# Mutating a helical minibinder against 6-carboxy-5,6,7,8-tetrahydropterin synthase

The starting design is a 71-residue minibinder that lays its first helix across strand, loop and helical residues of its target, 6-carboxy-5,6,7,8-tetrahydropterin synthase. Every structure and outcome described here comes from a model's prediction, with no experiment behind it.

Target sequence: MNLQASYTFDAAHRIRGHAGKCAYLHGHTYHLELTVTAEALDGLGMVMDFDDLREVVRKAVLDRWDHATLLAADDPLAPAIVAVQGDAPDRVVRLEGNPTAELLTREAWNAIERALPAHVDLERVAVRETPMCGASLTRTPA

Starting binder sequence: GNHYSLSFILFQLEVYALQIAVARYLIRQLEEDEDDSPEARRRRAEEIAEIEEMLRQFQAKYAEYEEMARQ

Folding the sequences together gives this model.
């Protein structure tokens, strides 16, 4: 039995080395979609409570990325933003590469997987930059 | 085009305000550079002109979203 949920967060990002407009800082309403499963349903007939799932996703991903600027860790914009905004430590999120939909999907997968209850398995994560464009990871069968 | 939520519009205002502030900061850093060689002056002038063009575009987008927020 698969349980599906969808969330949104607003974030700005840029892709260093891009020839077009993506090289400049710009914002998206991202859609975070996930699927979880369990071997057995709980005593109420659920994989897990949707409110509990929302809290897992909120703590693992949304609190960090919502209203943040997502940059590669070596992006020279990061120190410029810090210089302009002062000491606002949670406004810039530094990632291990360009903040592409692919990288964000992988980072969200890792964070959610670590935060899920032991009896719940992560089946799929998708991060969409627009309603039409995104990346996804699906669990590889054992 | 499409109707945007107020929260999305307000977030876009934050992003463009930040970009405007960063663009101005970067221009100031380049203007304060004391390397007076002809090559350095030419490179700075070219870089400032590029940033000024981006700044005009950011200011135009900011005004666009600002108008949307008032509706």
């Amino acid at each position: 039995m698969n349980l599906q949920a969808s969330y949104t967060f607003d974030a700005a990002h840029r892709i260093r080395g891009h020839a077009g407009k993506c090289a400049y800082l710009h914002g998206h309403t991202y859609h975070l979609e996930l699927t979880v499963t369990a071997e057995a349903l709980d005593g109420l007939g659920m994989v897990m409570d949707f409110d509990d799932l929302r809290e897992v996703v909120r703590k693992a991903v949304l609190d960090r990325w919502d209203h943040a600027t997502l940059l590669a860790a070596d992006d020279p914009l990061a120190p410029a933003i810090v210089a302009v905004q002062g000491d606002a430590p949670d406004r810039v999120v530094r990632l291990e590469g360009n903040p592409t939909a692919e990288l964000l999907t992988r980072e969200a997968w890792n964070a959610i997987e670590r935060a899920l209850p032991a009896h719940v398995d992560l089946e799929r994560v998708a991060v969409r930059e627009t309603p039409m464009c995104g990346a996804s990871l699906t669990r590889t069968p054992a | 085009g499409n109707h945007y939520s107020l929260s999305f519009i307000l977030f876009q205002l934050e992003v463009y305000a930040l970009q405007i502030a960063v663009a101005r900061y970067l221009i100031r850093q380049l203007e304060e550079d004391e390397d007076d060689s002809p090559e350095a002056r030419r490179r700075r002038a070219e870089e400032i002109a590029e940033i000024e063009e981006m700044l005009r575009q950011f200011q135009a987008k900011y005004a666009e979203y600002e108008e949307m927020a008032r509706q």

Along that helix, binder F11 rests against target D10, A11, A12 and H67, and binder V15 against target A12 and H26. Binder Q12 and Q19 hydrogen-bond to the target backbone at G27 and L25, respectively. Farther along, binder L18, V22 and Y25 meet the target's helical stretch from A80 to Q85. From the second helix, binder M54 reaches Y24 in a target loop.

## F to Y at position 8

Binder F8 only grazes target D10, H28 and T29. With tyrosine here, does the design bind more tightly or more loosely than the starting one?

Neither; it is predicted to bind about as well. Y8 brushes target G27 and T29, and its hydroxyl seems to add little. The starting design remains the running best.

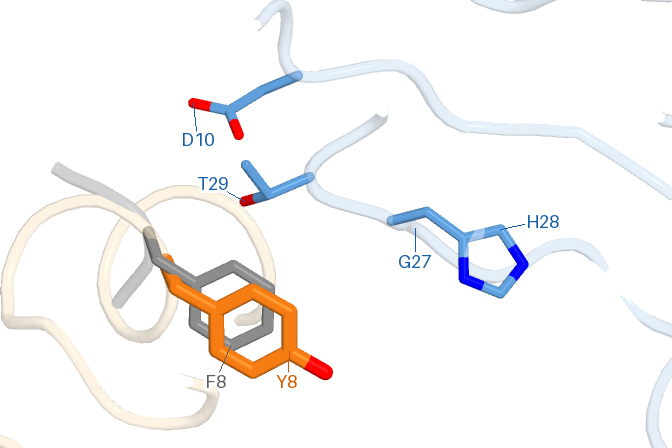
F to Y at position 8, with the old side chain gray, the new one orange, and target D10, G27, H28 and T29 blue. Each close-up shows one of several predicted models, with close polar atoms joined by dashes; some don't hold up in repeat predictions, and the text doesn't count them.

## F to L at position 8 and M to Q at position 54

Binder F8 skims target D10, H28 and T29, while binder M54 lies against target Y24. Imagine leucine and glutamine in their places: how would affinity compare?

Predicted affinity is higher, and this design becomes the running best. L8 settles against target H28, Q54 keeps the contact with target Y24, and binder Q12 now also rests on target G27. Leucine may fit better than a ring, but neither mutation can be credited alone.

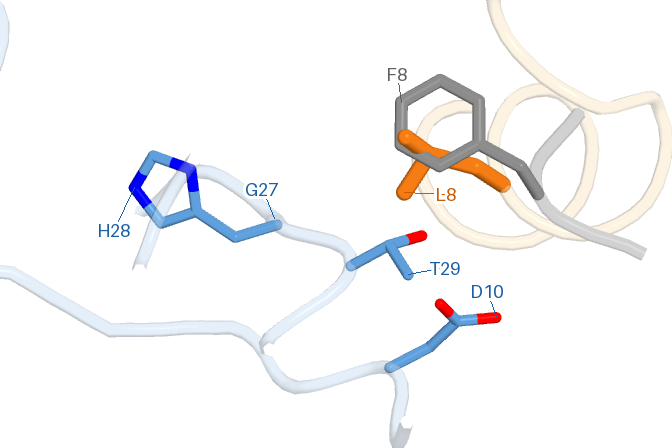
F to L at position 8, beside target D10, G27, H28 and T29.

## A to L at position 21

Binder A21 just reaches target V84. What is the expected outcome of putting leucine here?

Binding is probably unchanged, and the mutation is not kept. L21 makes fuller contact with target V84, but binder V22 and Y25 already cover that residue, perhaps leaving little to gain.

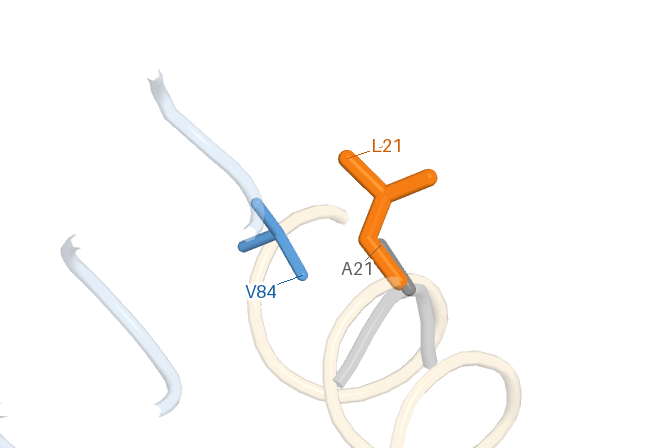
A to L at position 21, beside target V84.

## L to E at position 8 and Q to F at position 19

Binder L8 contacts target H28, and binder Q19 lies against target L25, bonding to its backbone. Does the design with E8 and F19 lose affinity?

Yes, modelled affinity falls, and both mutations are dropped. The binder shifts, and E8 only grazes target D10. F19 meets target A12, L25 and H26, but its ring cannot supply the hydrogen bond. Either that loss or placing an acid near target D10 could be responsible.

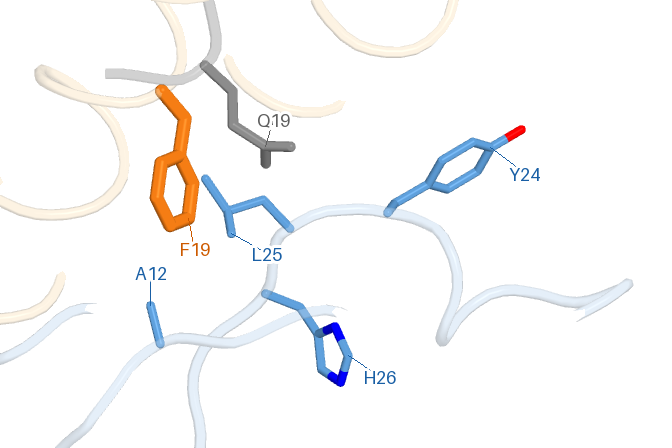
Q to F at position 19, with target A12, Y24, L25 and H26.

## Q to R at position 19

Binder Q19 offers a neutral amide to the backbone of target L25. With arginine instead, is binding tighter or looser than in the running best?

Much looser, the model predicts, so glutamine stays. The design cannot be placed reliably on the target, leaving its contacts unknown. A long, charged side chain may be hard to accommodate beside this loop.

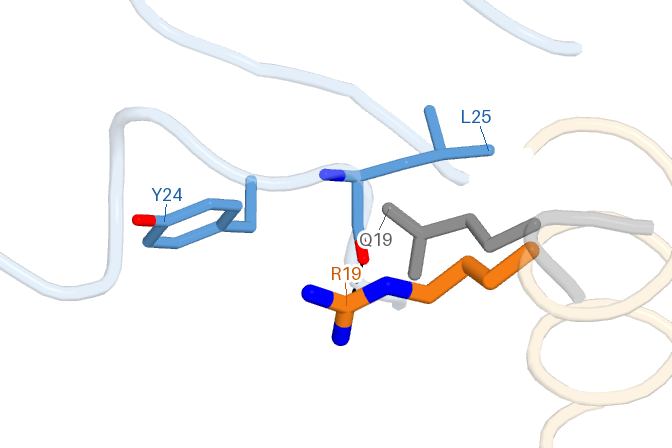
Q to R at position 19, with target Y24 and L25.

## Q to N at position 19 and E to A at position 53

Binder Q19 bonds to target L25, whereas binder E53 has no lasting contact with the target. How would a version with N19 and A53 compare?

Its computed affinity is higher, and both mutations enter the running best. N19 keeps the backbone hydrogen bond, and A53 stays out of the interface. The shorter amide may make the same bond while giving up less flexibility, though this pair alone cannot separate the two effects.

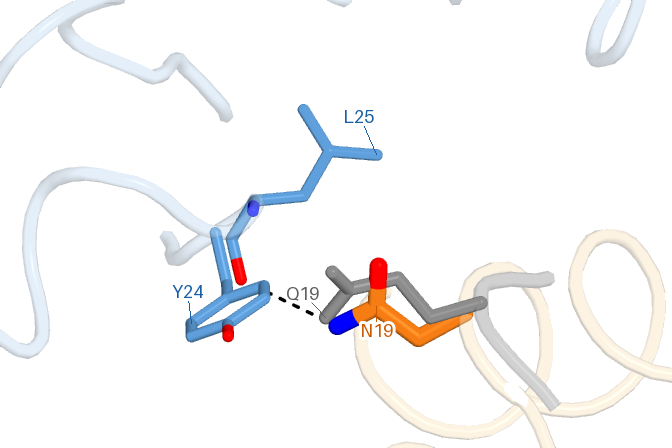
Q to N at position 19, with target Y24 and L25.

## F to N at position 11 and A to W at position 21

Binder F11 covers target D10, A11, A12, G27 and H67, and binder A21 brushes target V84. What outcome is expected with N11 and W21?

Binding is probably greatly diminished, and the pair is discarded. The model finds no dependable placement. Removing a broad aromatic contact is a plausible cause, although the bulky tryptophan could also interfere.

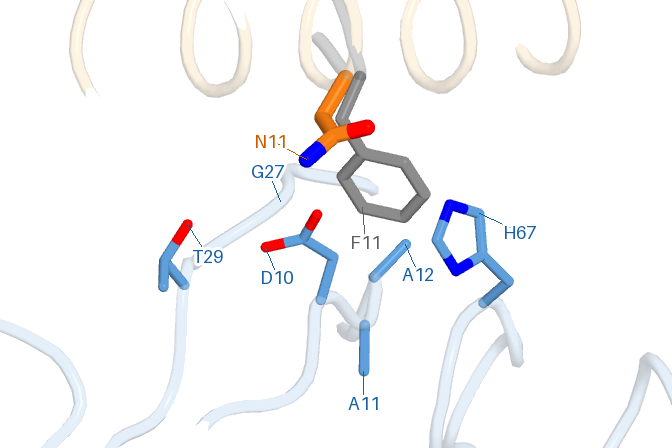
F to N at position 11, laid onto the earlier design's pose, with target D10, A11, A12, G27 and H67.

## V to Q at position 15 and L to F at position 18

Binder V15 sits against target A12, L25 and H26, and binder L18 against target L25, I81 and Q85. Does the design with Q15 and F18 lose affinity?

Yes, the predicted loss is large, and neither mutation is kept. No trustworthy bound arrangement emerges. Glutamine may bury a polar group without a partner, or phenylalanine may crowd the target helix.

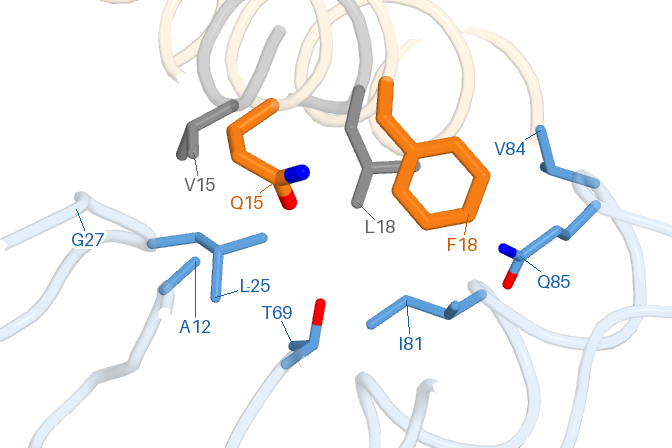
V to Q at position 15 and L to F at position 18, with target A12, L25, I81 and Q85.

## S to R at position 7

Binder S7 makes no consistent contact with the target. Does arginine here tighten or loosen binding?

It tightens predicted binding, and R7 joins the running best. It hydrogen-bonds to target T8 and lies along target D10, forming a salt bridge with it. Its length and positive charge likely let it use a strand surface that serine cannot reach.

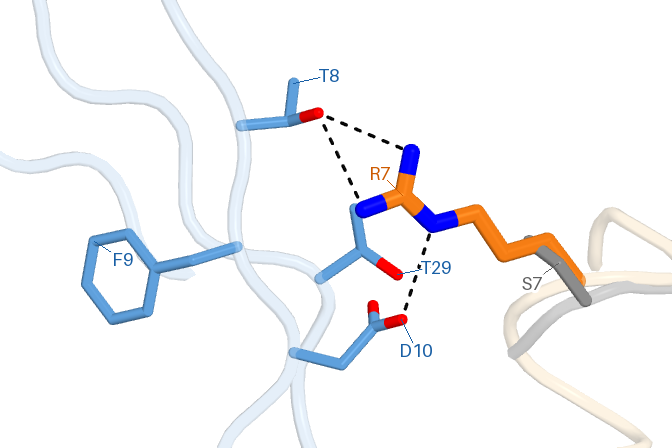
S to R at position 7, with target T8, F9, D10 and T29.

## F to R at position 11 and Q to S at position 12

Binder F11 rests on target D10, A11, G27 and H67, while binder Q12 bonds to the backbone of target G27. Suppose they become arginine and serine: how would affinity compare?

Modelled affinity is far lower, so the running best stands. R11 bonds to the backbone of target A68 but loses the ring's contacts, and S12 has no stable partner. The new bond apparently cannot repay those combined losses.

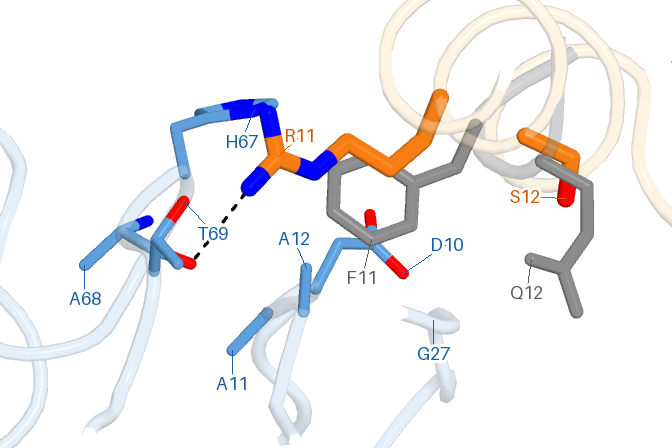
F to R at position 11 and Q to S at position 12, with target D10, G27, H67 and A68.

## Q to L at position 12

Binder Q12 both touches target G27 and bonds to its backbone. What is the expected outcome with leucine?

Binding is probably diminished, so Q12 stays. L12 still touches target G27, but its side chain cannot hydrogen-bond. Nearby, binder R7 trades its bond to target T8 for a salt bridge with target D66, and binder L8 leaves target H28. The glutamine's bond may help hold this whole stretch in place.

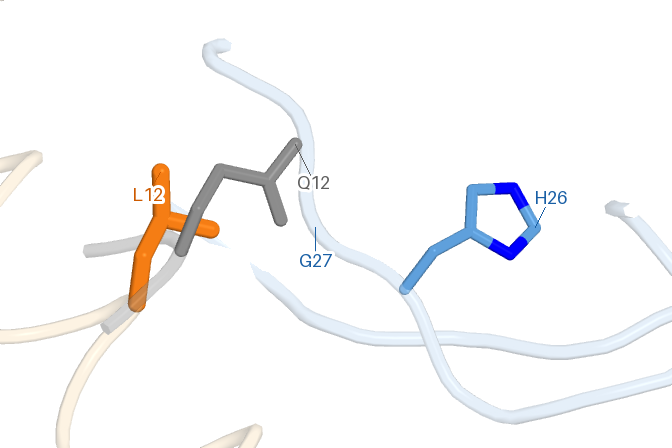
Q to L at position 12, beside target H26 and G27.

## N to H at position 2 and A to E at position 53

Neither binder N2, in a loop, nor binder A53 engages the target steadily. Does the design with H2 and E53 lose affinity?

No, predicted affinity is preserved, and the running best is unchanged. Neither new residue finds a target partner. Since restoring E53 appears harmless, N19 likely accounts for the earlier gain when positions 19 and 53 change together.

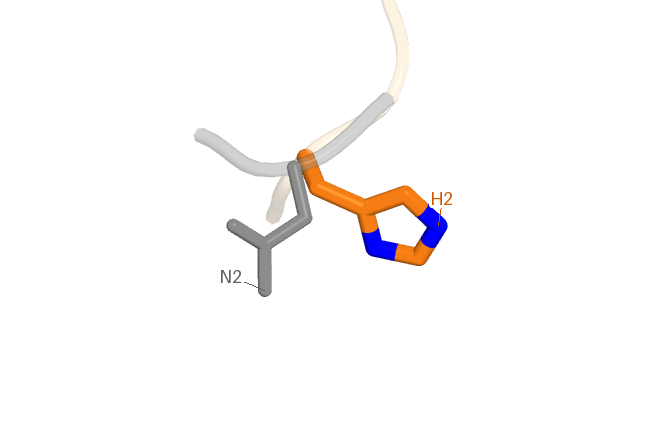
N to H at position 2, with no target residue near enough to draw.

## L to W at position 18 and N to D at position 19

Binder L18 lies against target L25 and I81, and binder N19 bonds to the backbone of target L25. Do W18 and D19 give tighter or looser binding?

Far looser in the model, and both are dropped. W18 contacts target Q85 in place of leucine's hydrophobic partners, while D19 retains a backbone bond to target L25. The ring may be too large for this spot, or the acid costly to bury.

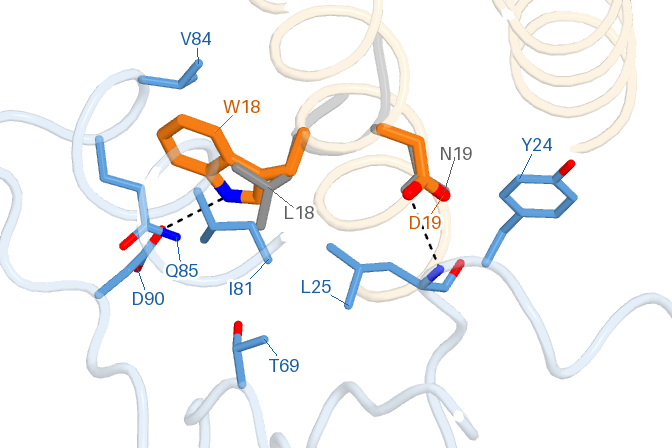
L to W at position 18 and N to D at position 19, with target Y24, L25, I81 and Q85.

## V to L at position 22 and Y to L at position 25

Binder V22 meets target A80, I81 and V84, and binder Y25 covers target A80, A83 and V84. Picture leucine at both positions: how would affinity compare?

Computed affinity is much lower, and the pair is set aside. L22 adds target L77 to valine's partners, but binder L25 reaches only target V84. Losing the flat ring over the target's alanines may matter, as may the extra length at position 22.

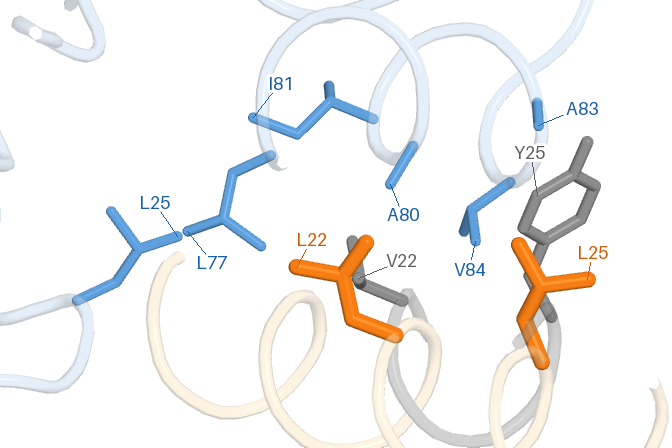
V to L at position 22 and Y to L at position 25, with target L77, A80, I81, A83 and V84.

## R to H at position 7 and V to I at position 22

Binder R7 engages target T8 and D10, and binder V22 nestles against target A80, I81 and V84. What should be expected from H7 and I22?

Binding is probably weaker, so neither is carried forward. H7 hydrogen-bonds to target D10, but the salt bridge and the bond to target T8 disappear. I22 contacts target L77 instead of valine's partners. Both the mostly neutral histidine and the bulkier isoleucine could contribute.

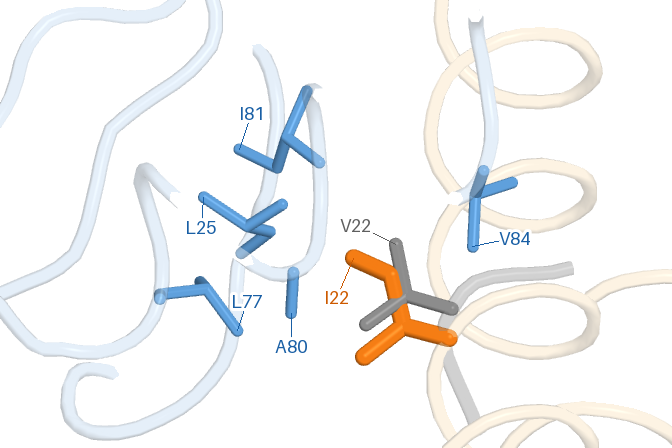
V to I at position 22, with target L77, A80, I81 and V84.

## F to W at position 11 and Q to W at position 54

Binder F11 covers target D10, A11, G27 and H67, and binder Q54 leans on target Y24. Does tryptophan at both positions cost affinity?

No, modelled affinity is about the same, and the running best stays. W11 keeps the ring's partners, adds target A12 and bonds to the backbone of target A11. W54 still meets target Y24. Binder L18 loses target I81, however, which may offset the additions.

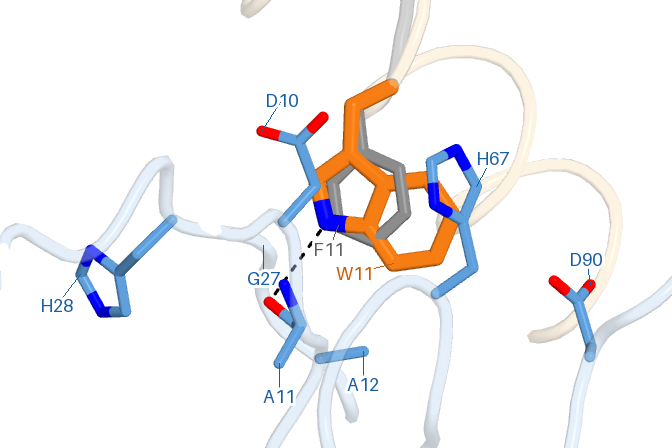
F to W at position 11, with target D10, A11, A12, G27 and H67.

## V to L at position 15 and F to Q at position 58

Binder V15 fits against target A12, L25 and H26, and binder F58, on the second helix, against target Y24. With L15 and Q58, is binding tighter or looser?

It is predicted to be much looser, and neither mutation survives. L15 loses target L25, while Q58 still touches target Y24. Binder R7 loses its bond to target T8, and binder F11 leaves target H67. Leucine may wedge the helix outward, and glutamine may replace an aromatic contact poorly.

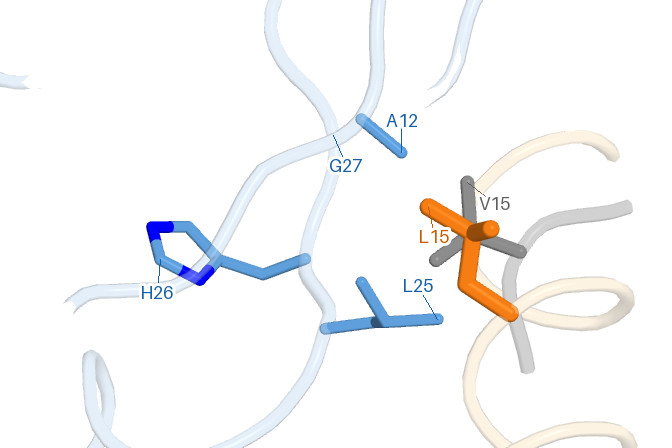
V to L at position 15, with target A12, L25, H26 and G27.

## Y to L at position 25 and F to W at position 58

Binder Y25 spans target A80, A83 and V84, and binder F58 adjoins target Y24. How would a version with leucine and tryptophan in their places compare?

Its predicted affinity is lower, so the running best holds. Binder L25 touches only target A80, while W58 stays against target Y24. Both designs with leucine at position 25 cover less of the target helix from that position, which suggests tyrosine matters, though neither isolates it.

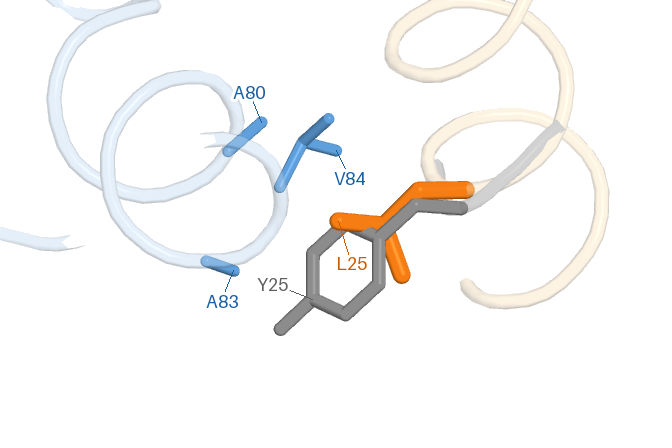
Y to L at position 25, with target A80, A83 and V84.

## E to R at position 47 and E to A at position 64

Binder E47 and E64 lie on the second helix without persistent target contacts. What is the expected outcome with R47 and A64?

Binding is probably unchanged, and the mutations are not kept. Neither new residue engages the target, so charge at these positions seems to matter little.

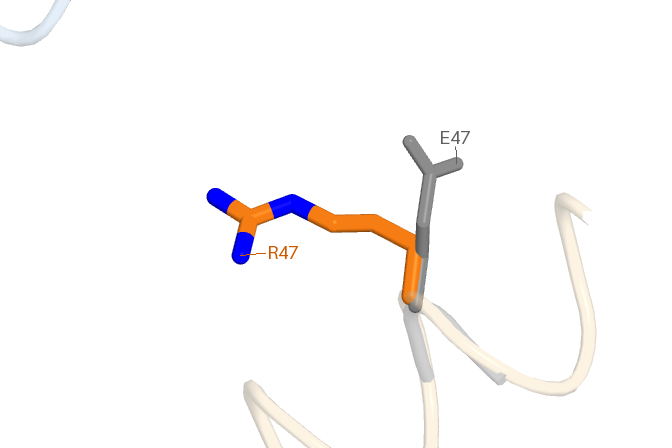
E to R at position 47, with no target residue near enough to draw.

## The overall best design

The best design is the one that introduces S to R at position 7. It also carries F to L at position 8, Q to N at position 19, E to A at position 53 and M to Q at position 54. It is predicted to bind far better than the starting design, with a confidently modelled interface.

Final binder sequence: GNHYSLRLILFQLEVYALNIAVARYLIRQLEEDEDDSPEARRRRAEEIAEIEAQLRQFQAKYAEYEEMARQ

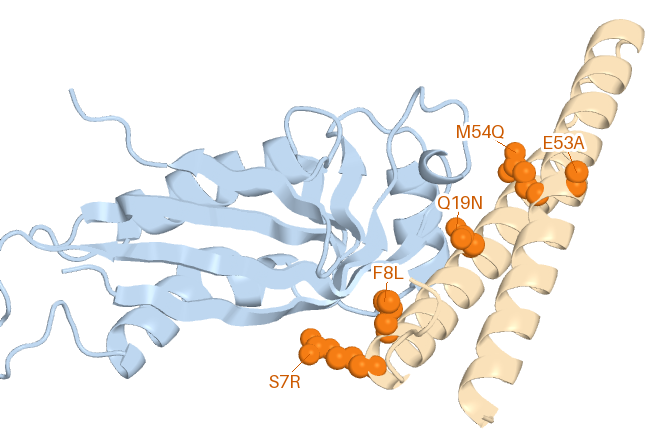
The final complex, with the target pale blue, the binder pale orange and side chains that differ from the start as orange spheres.

## What this target wants from a binder

The predictions favor a helix with closely fitted hydrophobic residues and well-placed polar ones. The polar set is arginine at binder position 7 for target T8 and D10, glutamine at 12 for the backbone of target G27, and asparagine at 19 for the backbone of target L25.

The packing preferences are less certain because they rest mostly on paired mutations. The favored designs have leucine at 8, an aromatic ring at 11, compact valines at 15 and 22, leucine at 18, and tyrosine at 25 over the target helix, where binder L26 also reaches target A80. On the second helix, binder Q54 and F58 meet target Y24, with position 54 apparently tolerant.

The predictions argue against arginine at 19 and leucine at 12 and, more tentatively, against polar, nonaromatic residues at 11, larger side chains at 15, 18 or 22, and losing the ring at 25. They show little benefit from leucine at 21 or from the tested changes outside the interface.